Biochemist: The target is a GDP-mannose pyrophosphatase from Bacteroidota, with this sequence: MNYRIIKEELVFDDYFKIKKATIEHELFNSKTIEVNRMCFERGDSVAILIYEKDTDTLLFTNQFRYPTIKDKDGWILELTAGTIENGEDPVERVKKEVEEEIGYDITKISFINSFFVSPGGTSERILLYYSEVNSADKIFKGGGMKYEKEDIQLVKLKTKEVINHLKNNQFRDAKTIIGLQWFLINNIK

The starting design is a 64-residue minibinder: NELAEIIAVLVEMAKDGEVSYEESQAIRERFKRWYKREFGGASDETILEQYKALARAVTAALEQ

Predicted structure:
């Protein structure tokens, strides 16, 4: 099935960018339609699930996220994550975010998956990674970078606590839930 | 000496409580060059473990 972009323009161009496109695309009945669609352009991001073997804990960040305040207070548990800049190696971005946010030095990193976060509104993808560490791999304090106005708390949860949080719907971030469910599937026979 | 200067940089980085990845990479490479000059023959893995032990010790000392 085919589509054609007739017109595309930035309709908001500030810190965030919004594109509007006029698109002709096929319908499932072989006819075509012309539509206007908007896209929130955020770029792609990395995220990483980290298991600390010697403590049997999974590592999270806690930070304020304005868009989530309608749920509770706006502080939400997430995997360590960050935006990929143009031309940047995603694996190097992951190492940078982990060291700056939670103070760990990681070396063995494996890829889990990549996915669109909300295809009805944004082009953003997340590239999701996994690493295993020991507590001795924490060499710095973490907490994020002040010049980026970050204030990030490391939160460690035992595997049993994570399972209970999942059962009670206490994780509210999609990439975090996906990573944790992947972890459980791959560690349950 | 070079080791003393490396420790001083790590102390300054840890005092701020804000260590950029770029600063960390720079001082790690400086440590690696120093270690190879002083001891020769060490693997990159061994050097990394020694660096991590030093950085961890500096961080821990300042948190007390």
């Amino acid at each position: 099935m085919n589509y054609r972009i007739i017109k595309e323009e930035l309709v908001f161009d500030d810190y965030f960018k919004i594109k509007k496109a006029t698109i002709e695309h096929e319908l499932f009945n072989s006819k075509t339609i012309e539509v206007n669609r908007m896209c929130f352009e955020r770029g792609d991001s990395v995220a990483i699930l980290i298991y600390e073997k010697d403590t049997d804990t999974l590592l999270f960040t806690n930070q304020f996220r304005y868009p989530t305040i309608k749920d509770k207070d706006g502080w939400i548990l997430e995997l360590t994550a960050g935006t990929i800049e143009n031309g940047e190696d995603p694996v190097e971005r992951v190492k940078k975010e982990v060291e700056e946010e939670i103070g760990y030095d990681i070396t063995k990193i494996s890829f889990i998956n990549s996915f669109f976060v909300s295809p009805g509104g944004t082009s953003e993808r997340i590239l999701l990674y996994y690493s295993e560490v020991n507590s001795a791999d924490k060499i710095f304090k973490g907490g994020g970078m002040k010049y980026e106005k970050e204030d990030i708390q490391l939160v460690k949860l035992k595997t049993k606590e994570v399972i209970n949080h999942l059962k009670n719907n206490q994780f509210r971030d999609a990439k975090t839930i996906i990573g944790l469910q992947w972890f459980l599937i791959n560690n349950i026979k | 000496n070079e080791l003393a200067e490396i420790i001083a940089v790590l102390v300054e980085m840890a005092k701020d409580g804000e260590v950029s990845y770029e600063e960390s990479q720079a001082i790690r490479e400086r440590f690696k060059r120093w270690y190879k000059r002083e001891f020769g023959g060490a693997s990159d893995e061994t050097i990394l473990e020694q660096y991590k032990a030093l950085a961890r010790a500096v961080t821990a000392a300042l948190e007390q």

Where does it sit?

Structural biologist: All structures and binding outcomes here come from a prediction model, and none is measured. The site has a charged helical face, from target E92 to E100, followed by D105 and T107, and a mostly loop stretch from A136 to K146. Binder Y21 and E22, on helix 2, meet the charged face, while R28 pairs with target D105. The binder's helix 3 lies along target A136 to F140, and its loop residues E18 and V19 reach target M145, K146 and F140.

Biochemist: What happens with A55E, on the binder's helix 3?

Structural biologist: By the model, this mutant is far less likely to bind. A55 rests against target I139 and F140, and with glutamate the binder has no reliable placement. A larger, charged side chain probably fits poorly against those hydrophobic groups.

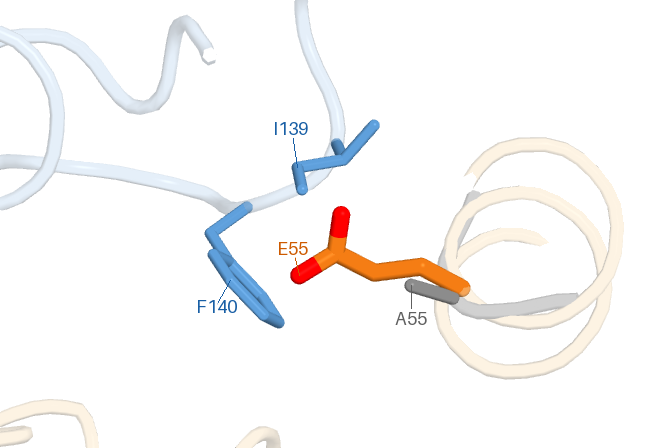
A55E overlaid on the reference pose beside target I139 and F140, with the old side chain gray, the new one orange and target residues blue. Here and below, any dashes link polar atoms that lie close in one sampled model; the text goes by what most predictions agree on, which may be fewer bonds.

Biochemist: And S20P in the loop together with K52L on helix 3?

Structural biologist: Binding becomes much less likely in the prediction, and the pose is uncertain. Binder S20 only grazes the target, but K52 lies against target D105 and I139 and forms a salt bridge with D137. Leucine cannot make that bridge, a plausible cause, though this pair doesn't separate the swaps.

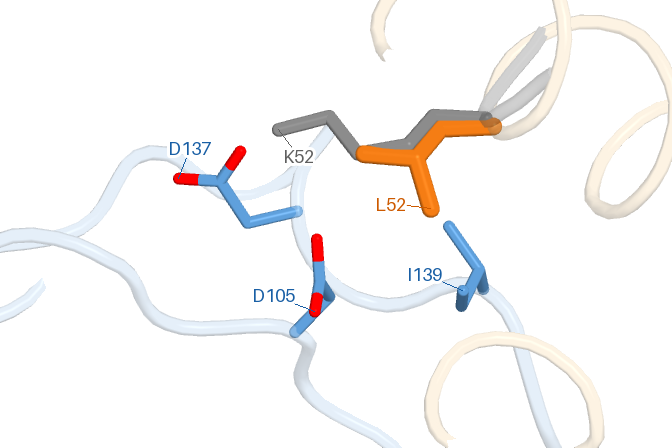
K52L overlaid on the reference pose, with target D105, D137 and I139.

Biochemist: What about S20P with L48R, also on helix 3?

Structural biologist: The model rates it more likely to bind, so it becomes the reference and both swaps carry forward. Binder L48 hardly reaches target D105 and T107, whereas arginine forms a salt bridge with D105 and leans on T107. P20 stays at the margin, near target E100 and M145. The new charge pair is an appealing explanation, but neither swap is isolated. Since proline is tolerated here, K52L looks the likelier problem in the previous mutant.

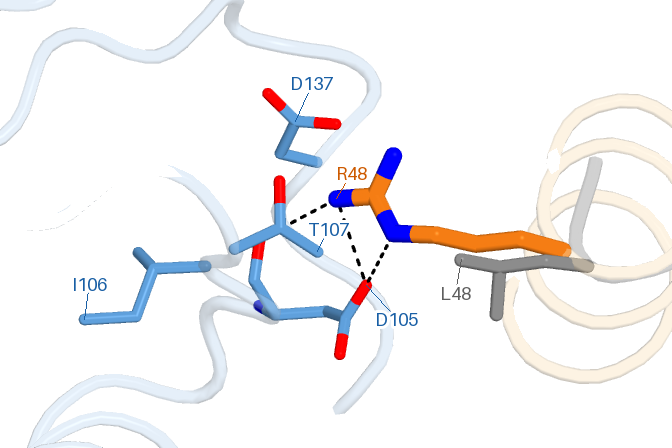
L48R with target D105, I106, T107 and D137.

Biochemist: How does G17L fare, in the binder's loop?

Structural biologist: It is predicted to be far less likely to bind. G17 skims target K141 and G142, and leucine actually makes fuller contact with K141, so the contacts don't explain the drop. Glycine may allow a backbone turn that other residues resist.

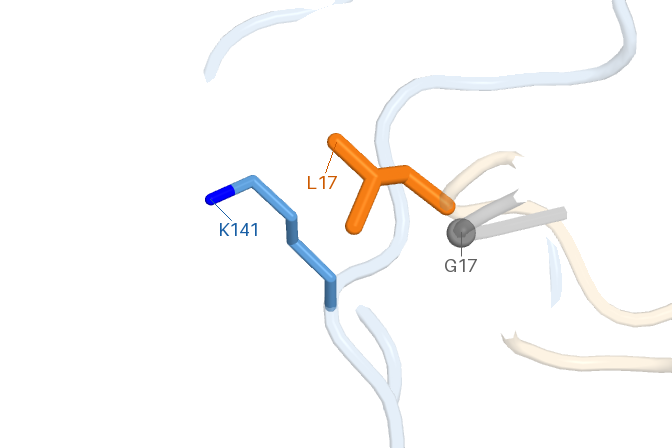
G17L beside target K141.

Biochemist: Suppose binder Y21 shrinks, as in Y21S?

Structural biologist: The modelled chance of binding falls steeply. The tyrosine lies across target K95, K96, E99 and E100, hydrogen bonding to E92 and, through its backbone, to E100. With serine, the model cannot place the binder with any certainty. Presumably it is too short to cover those side chains or reach E92.

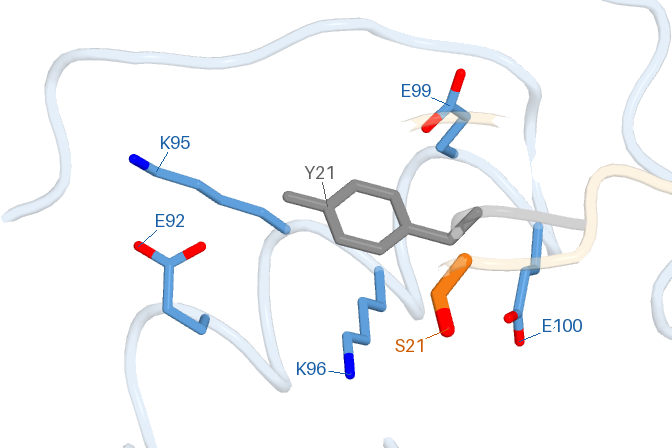
Y21S with target E92, K95, K96, E99 and E100.

Biochemist: What do D16N in the loop and E63D on helix 3 do together?

Structural biologist: They leave the binder less likely to bind, by the model. Binder residue 16 brushes target K146 before and after, while E63's faint contact with target K141 is gone with aspartate. Weaker attraction to those lysines could contribute, but such marginal contacts explain little, and I can't say which swap matters.

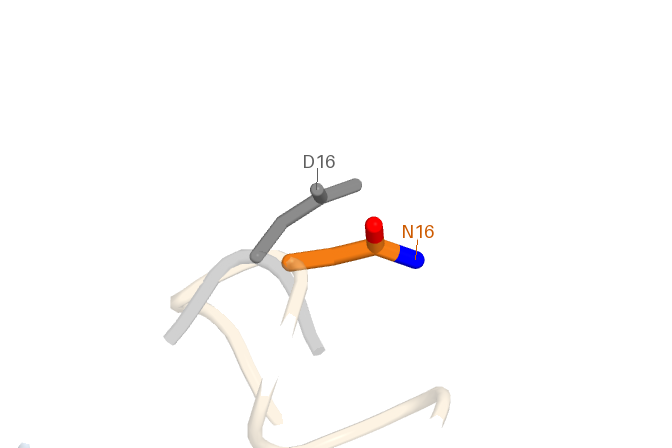
D16N, with no target residue close enough to be drawn.

Biochemist: And E18A, in the same loop?

Structural biologist: That mutant is more likely to bind, the model says, and it is the new reference. E18 rests on target M145 and K146 and hydrogen bonds to the K146 backbone. A18 instead settles against target G142 and G144, with a backbone-to-backbone hydrogen bond to G142, and binder P20 now presses on M145. I infer that the small side chain lets the two loops draw together, since the target's glycines leave their backbone accessible.

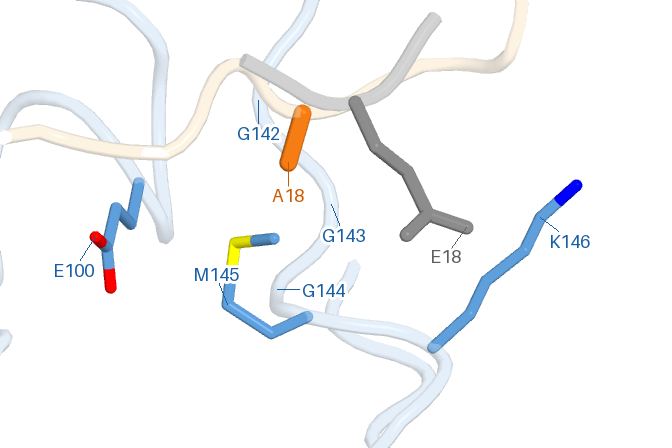
E18A with target E100, G142, G143, G144, M145 and K146.

Biochemist: What comes of G17A plus R28L, on helix 2?

Structural biologist: The prediction makes binding far less likely and gives no dependable pose. Leucine cannot keep binder R28's salt bridge with target D105, and alanine replaces the glycine near target K141 and G142, where leucine already fares poorly. Either swap could be responsible.

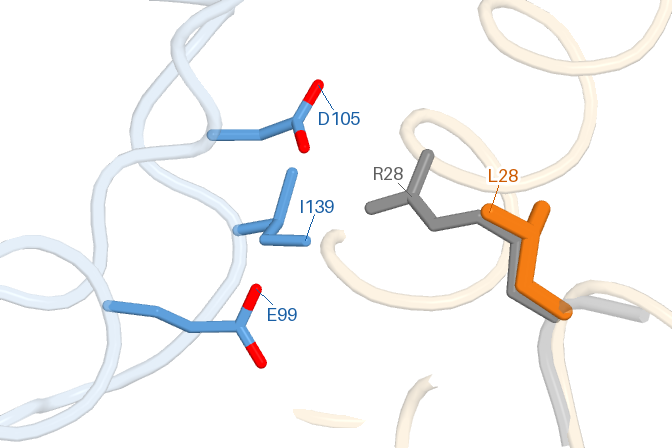
R28L overlaid on the reference pose, with target E99, D105 and I139.

Biochemist: How about a larger loop residue, V19Y?

Structural biologist: Much less likely to bind, according to the model. Tyrosine touches target F140, as valine does, and binder K52 gains contact with target D137. However, binder A18 loses its backbone hydrogen bond to target G142 and its contact with G144. The bulky ring seems to push the loops out of register.

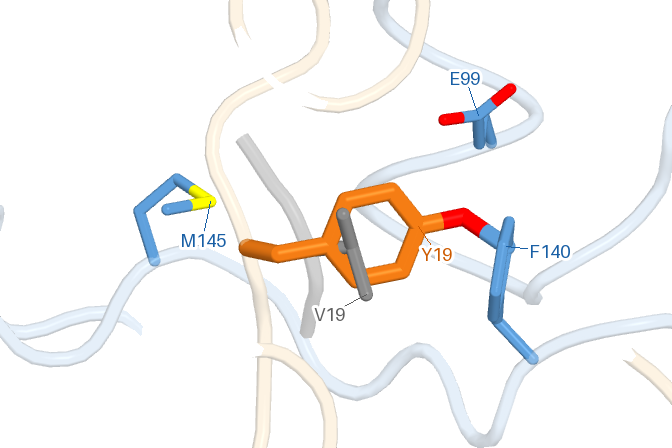
V19Y with target E99, F140 and M145.

Biochemist: What does the model make of A55P?

Structural biologist: It finds the mutant far less likely to bind. Where alanine sits against target I139 and F140, proline yields no trustworthy arrangement. It lacks the backbone NH that a helix needs and may distort helix 3. Taken with A55E, this suggests a snug spot for a small, helix-friendly residue.

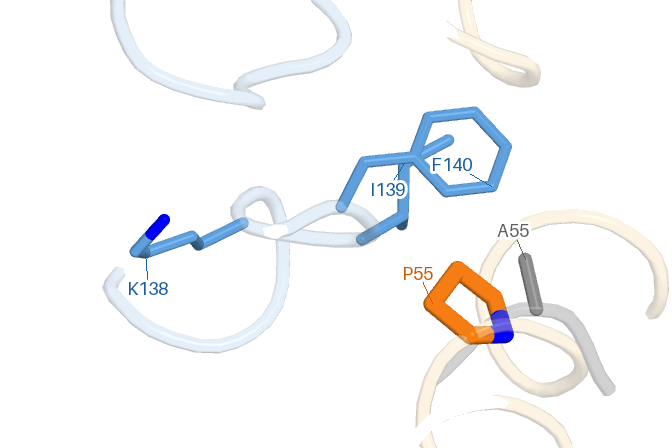
A55P overlaid on the reference pose, with target K138, I139 and F140.

Biochemist: And a smaller residue at 19, V19A?

Structural biologist: The predicted likelihood of binding drops sharply, and the binder's position becomes uncertain. Alanine probably cannot fill the space valine occupies against target F140. With tyrosine also unfavorable, the position appears to need a hydrophobic group of about valine's size.

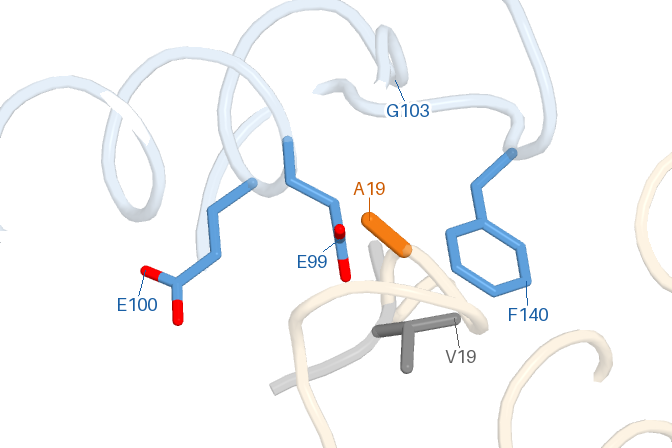
V19A overlaid on the reference pose, with target E99, E100, G103 and F140.

Biochemist: What if the loop takes both D16R and G17V?

Structural biologist: By the model, it is then far less likely to bind. In the current reference, binder D16's backbone hydrogen bonds to target K146, but arginine holds no lasting contact. V17, like glycine, only skims target K141 and G142. Binder A18 gains contact with M145 but loses G142, hydrogen bond included, and binder L10 leaves F140. The loop apparently shifts, whether from losing the glycine, bringing a positive charge near K146, or both.

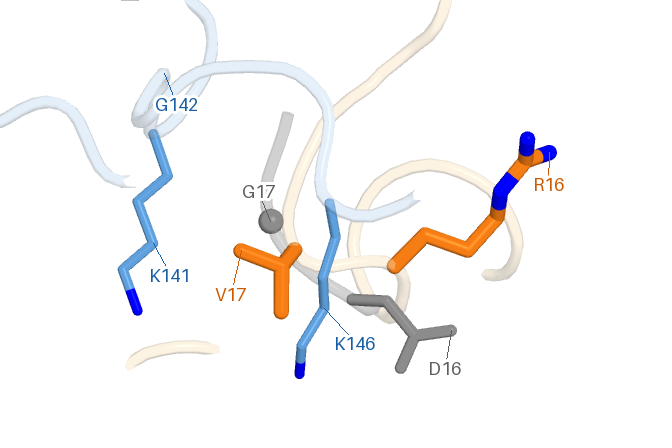
G17V and D16R with target K141, G142 and K146.

Biochemist: Where does G17T with K52E come out?

Structural biologist: Far less likely to bind in the prediction, with no settled pose. Glutamate replaces binder K52's salt bridge partner for target D137 with a negative charge, which D137 and D105 would be expected to repel. Threonine also displaces the loop glycine, so the effects can't be separated.

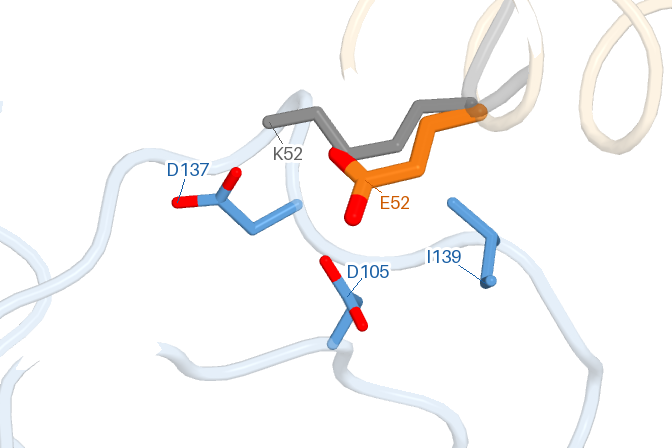
K52E overlaid on the reference pose, with target D105, D137 and I139.

Biochemist: And G17A combined with V19A?

Structural biologist: The model puts its chance of binding much lower and cannot dock it convincingly. The binder gives up valine's fit against target F140 and the glycine beside K141 and G142. V19A alone already causes a large drop, so this says little about G17A.

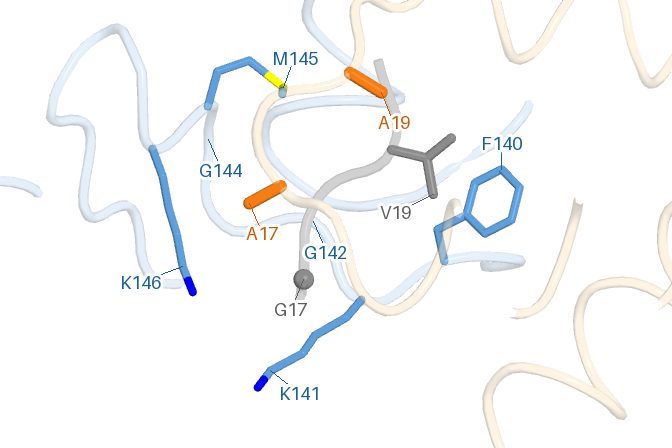
V19A and G17A overlaid on the reference pose, with target F140, K141, G142, G144, M145 and K146.

Biochemist: What about Y21W and K52R, which keep the aromatic ring and the positive charge?

Structural biologist: This mutant is computed to be far less likely to bind, and its placement is unreliable. Tryptophan is bulkier and lacks the hydroxyl that suits target E92. Arginine could still pair with target D137, but may fit differently against D105 and I139. At least one of these seemingly conservative swaps, or their combination, is poorly tolerated.

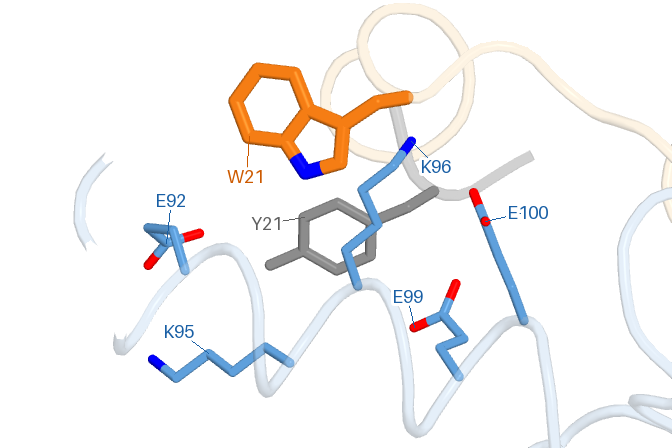
Y21W overlaid on the reference pose, with target E92, K95, K96, E99 and E100.

Biochemist: How does S24A do, on helix 2?

Structural biologist: It is about as likely to bind as the reference, by the model, and is not carried forward. Serine's hydrogen bond to target E99 gives way to alanine's contact with F140. The salt bridges from binder R28 to target D105 and from binder R48 to target D137 also disappear. Either the new hydrophobic contact compensates, or those polar links contribute little here.

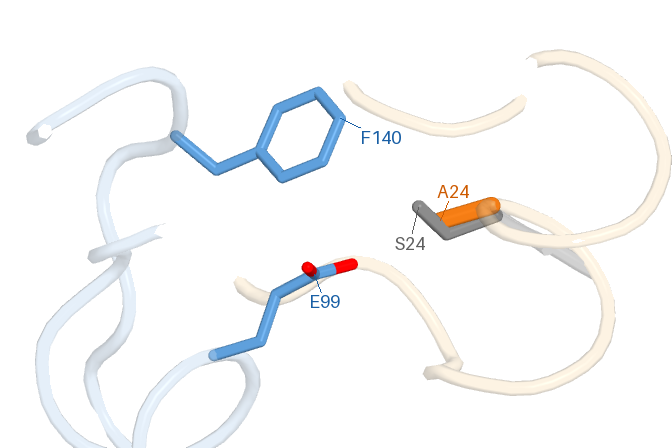
S24A with target E99 and F140.

Biochemist: Which design is best overall?

Structural biologist: The one carrying E18A, S20P and L48R. It is predicted to be far more likely to bind than the start, with a confidently modelled interface: NELAEIIAVLVEMAKDGAVPYEESQAIRERFKRWYKREFGGASDETIREQYKALARAVTAALEQ

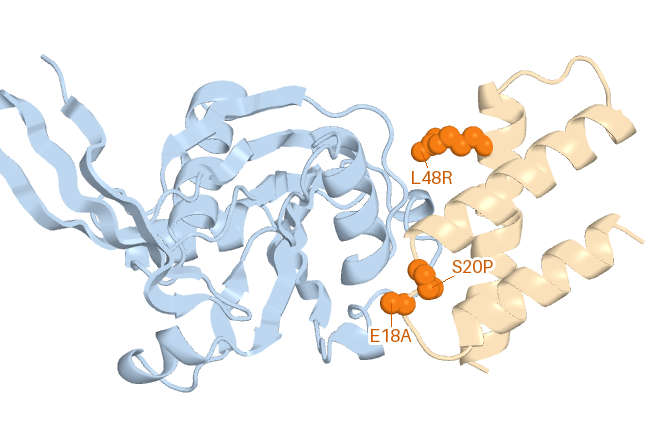
The whole final complex, with the target pale blue, the binder pale orange and side chains that differ from the start as orange spheres.

Biochemist: So what does this target want from a binder?

Structural biologist: The predictions favor a close hydrophobic fit around target I139 and F140, with valine at binder 19 and alanine at 55. Binder L10, R56 and T59 also line this stretch, though they are never varied. On the target's charged helix, the preference is for tyrosine at binder 21, lying over the side chains and reaching E92.

Near target D105 and D137, the favored design has positive residues at binder 28, 48 and 52, although none is changed alone. Against the target's glycine-rich loop, the model prefers glycine at binder 17 and alanine at 18, apparently so the backbones can meet. Proline is accepted at 20, and either serine or alanine at 24.

The predictions argue against replacing G17, making V19 much larger or smaller, shrinking Y21, and putting glutamate or proline at 55. More tentatively, they argue against removing the positive charges that face the target's aspartates.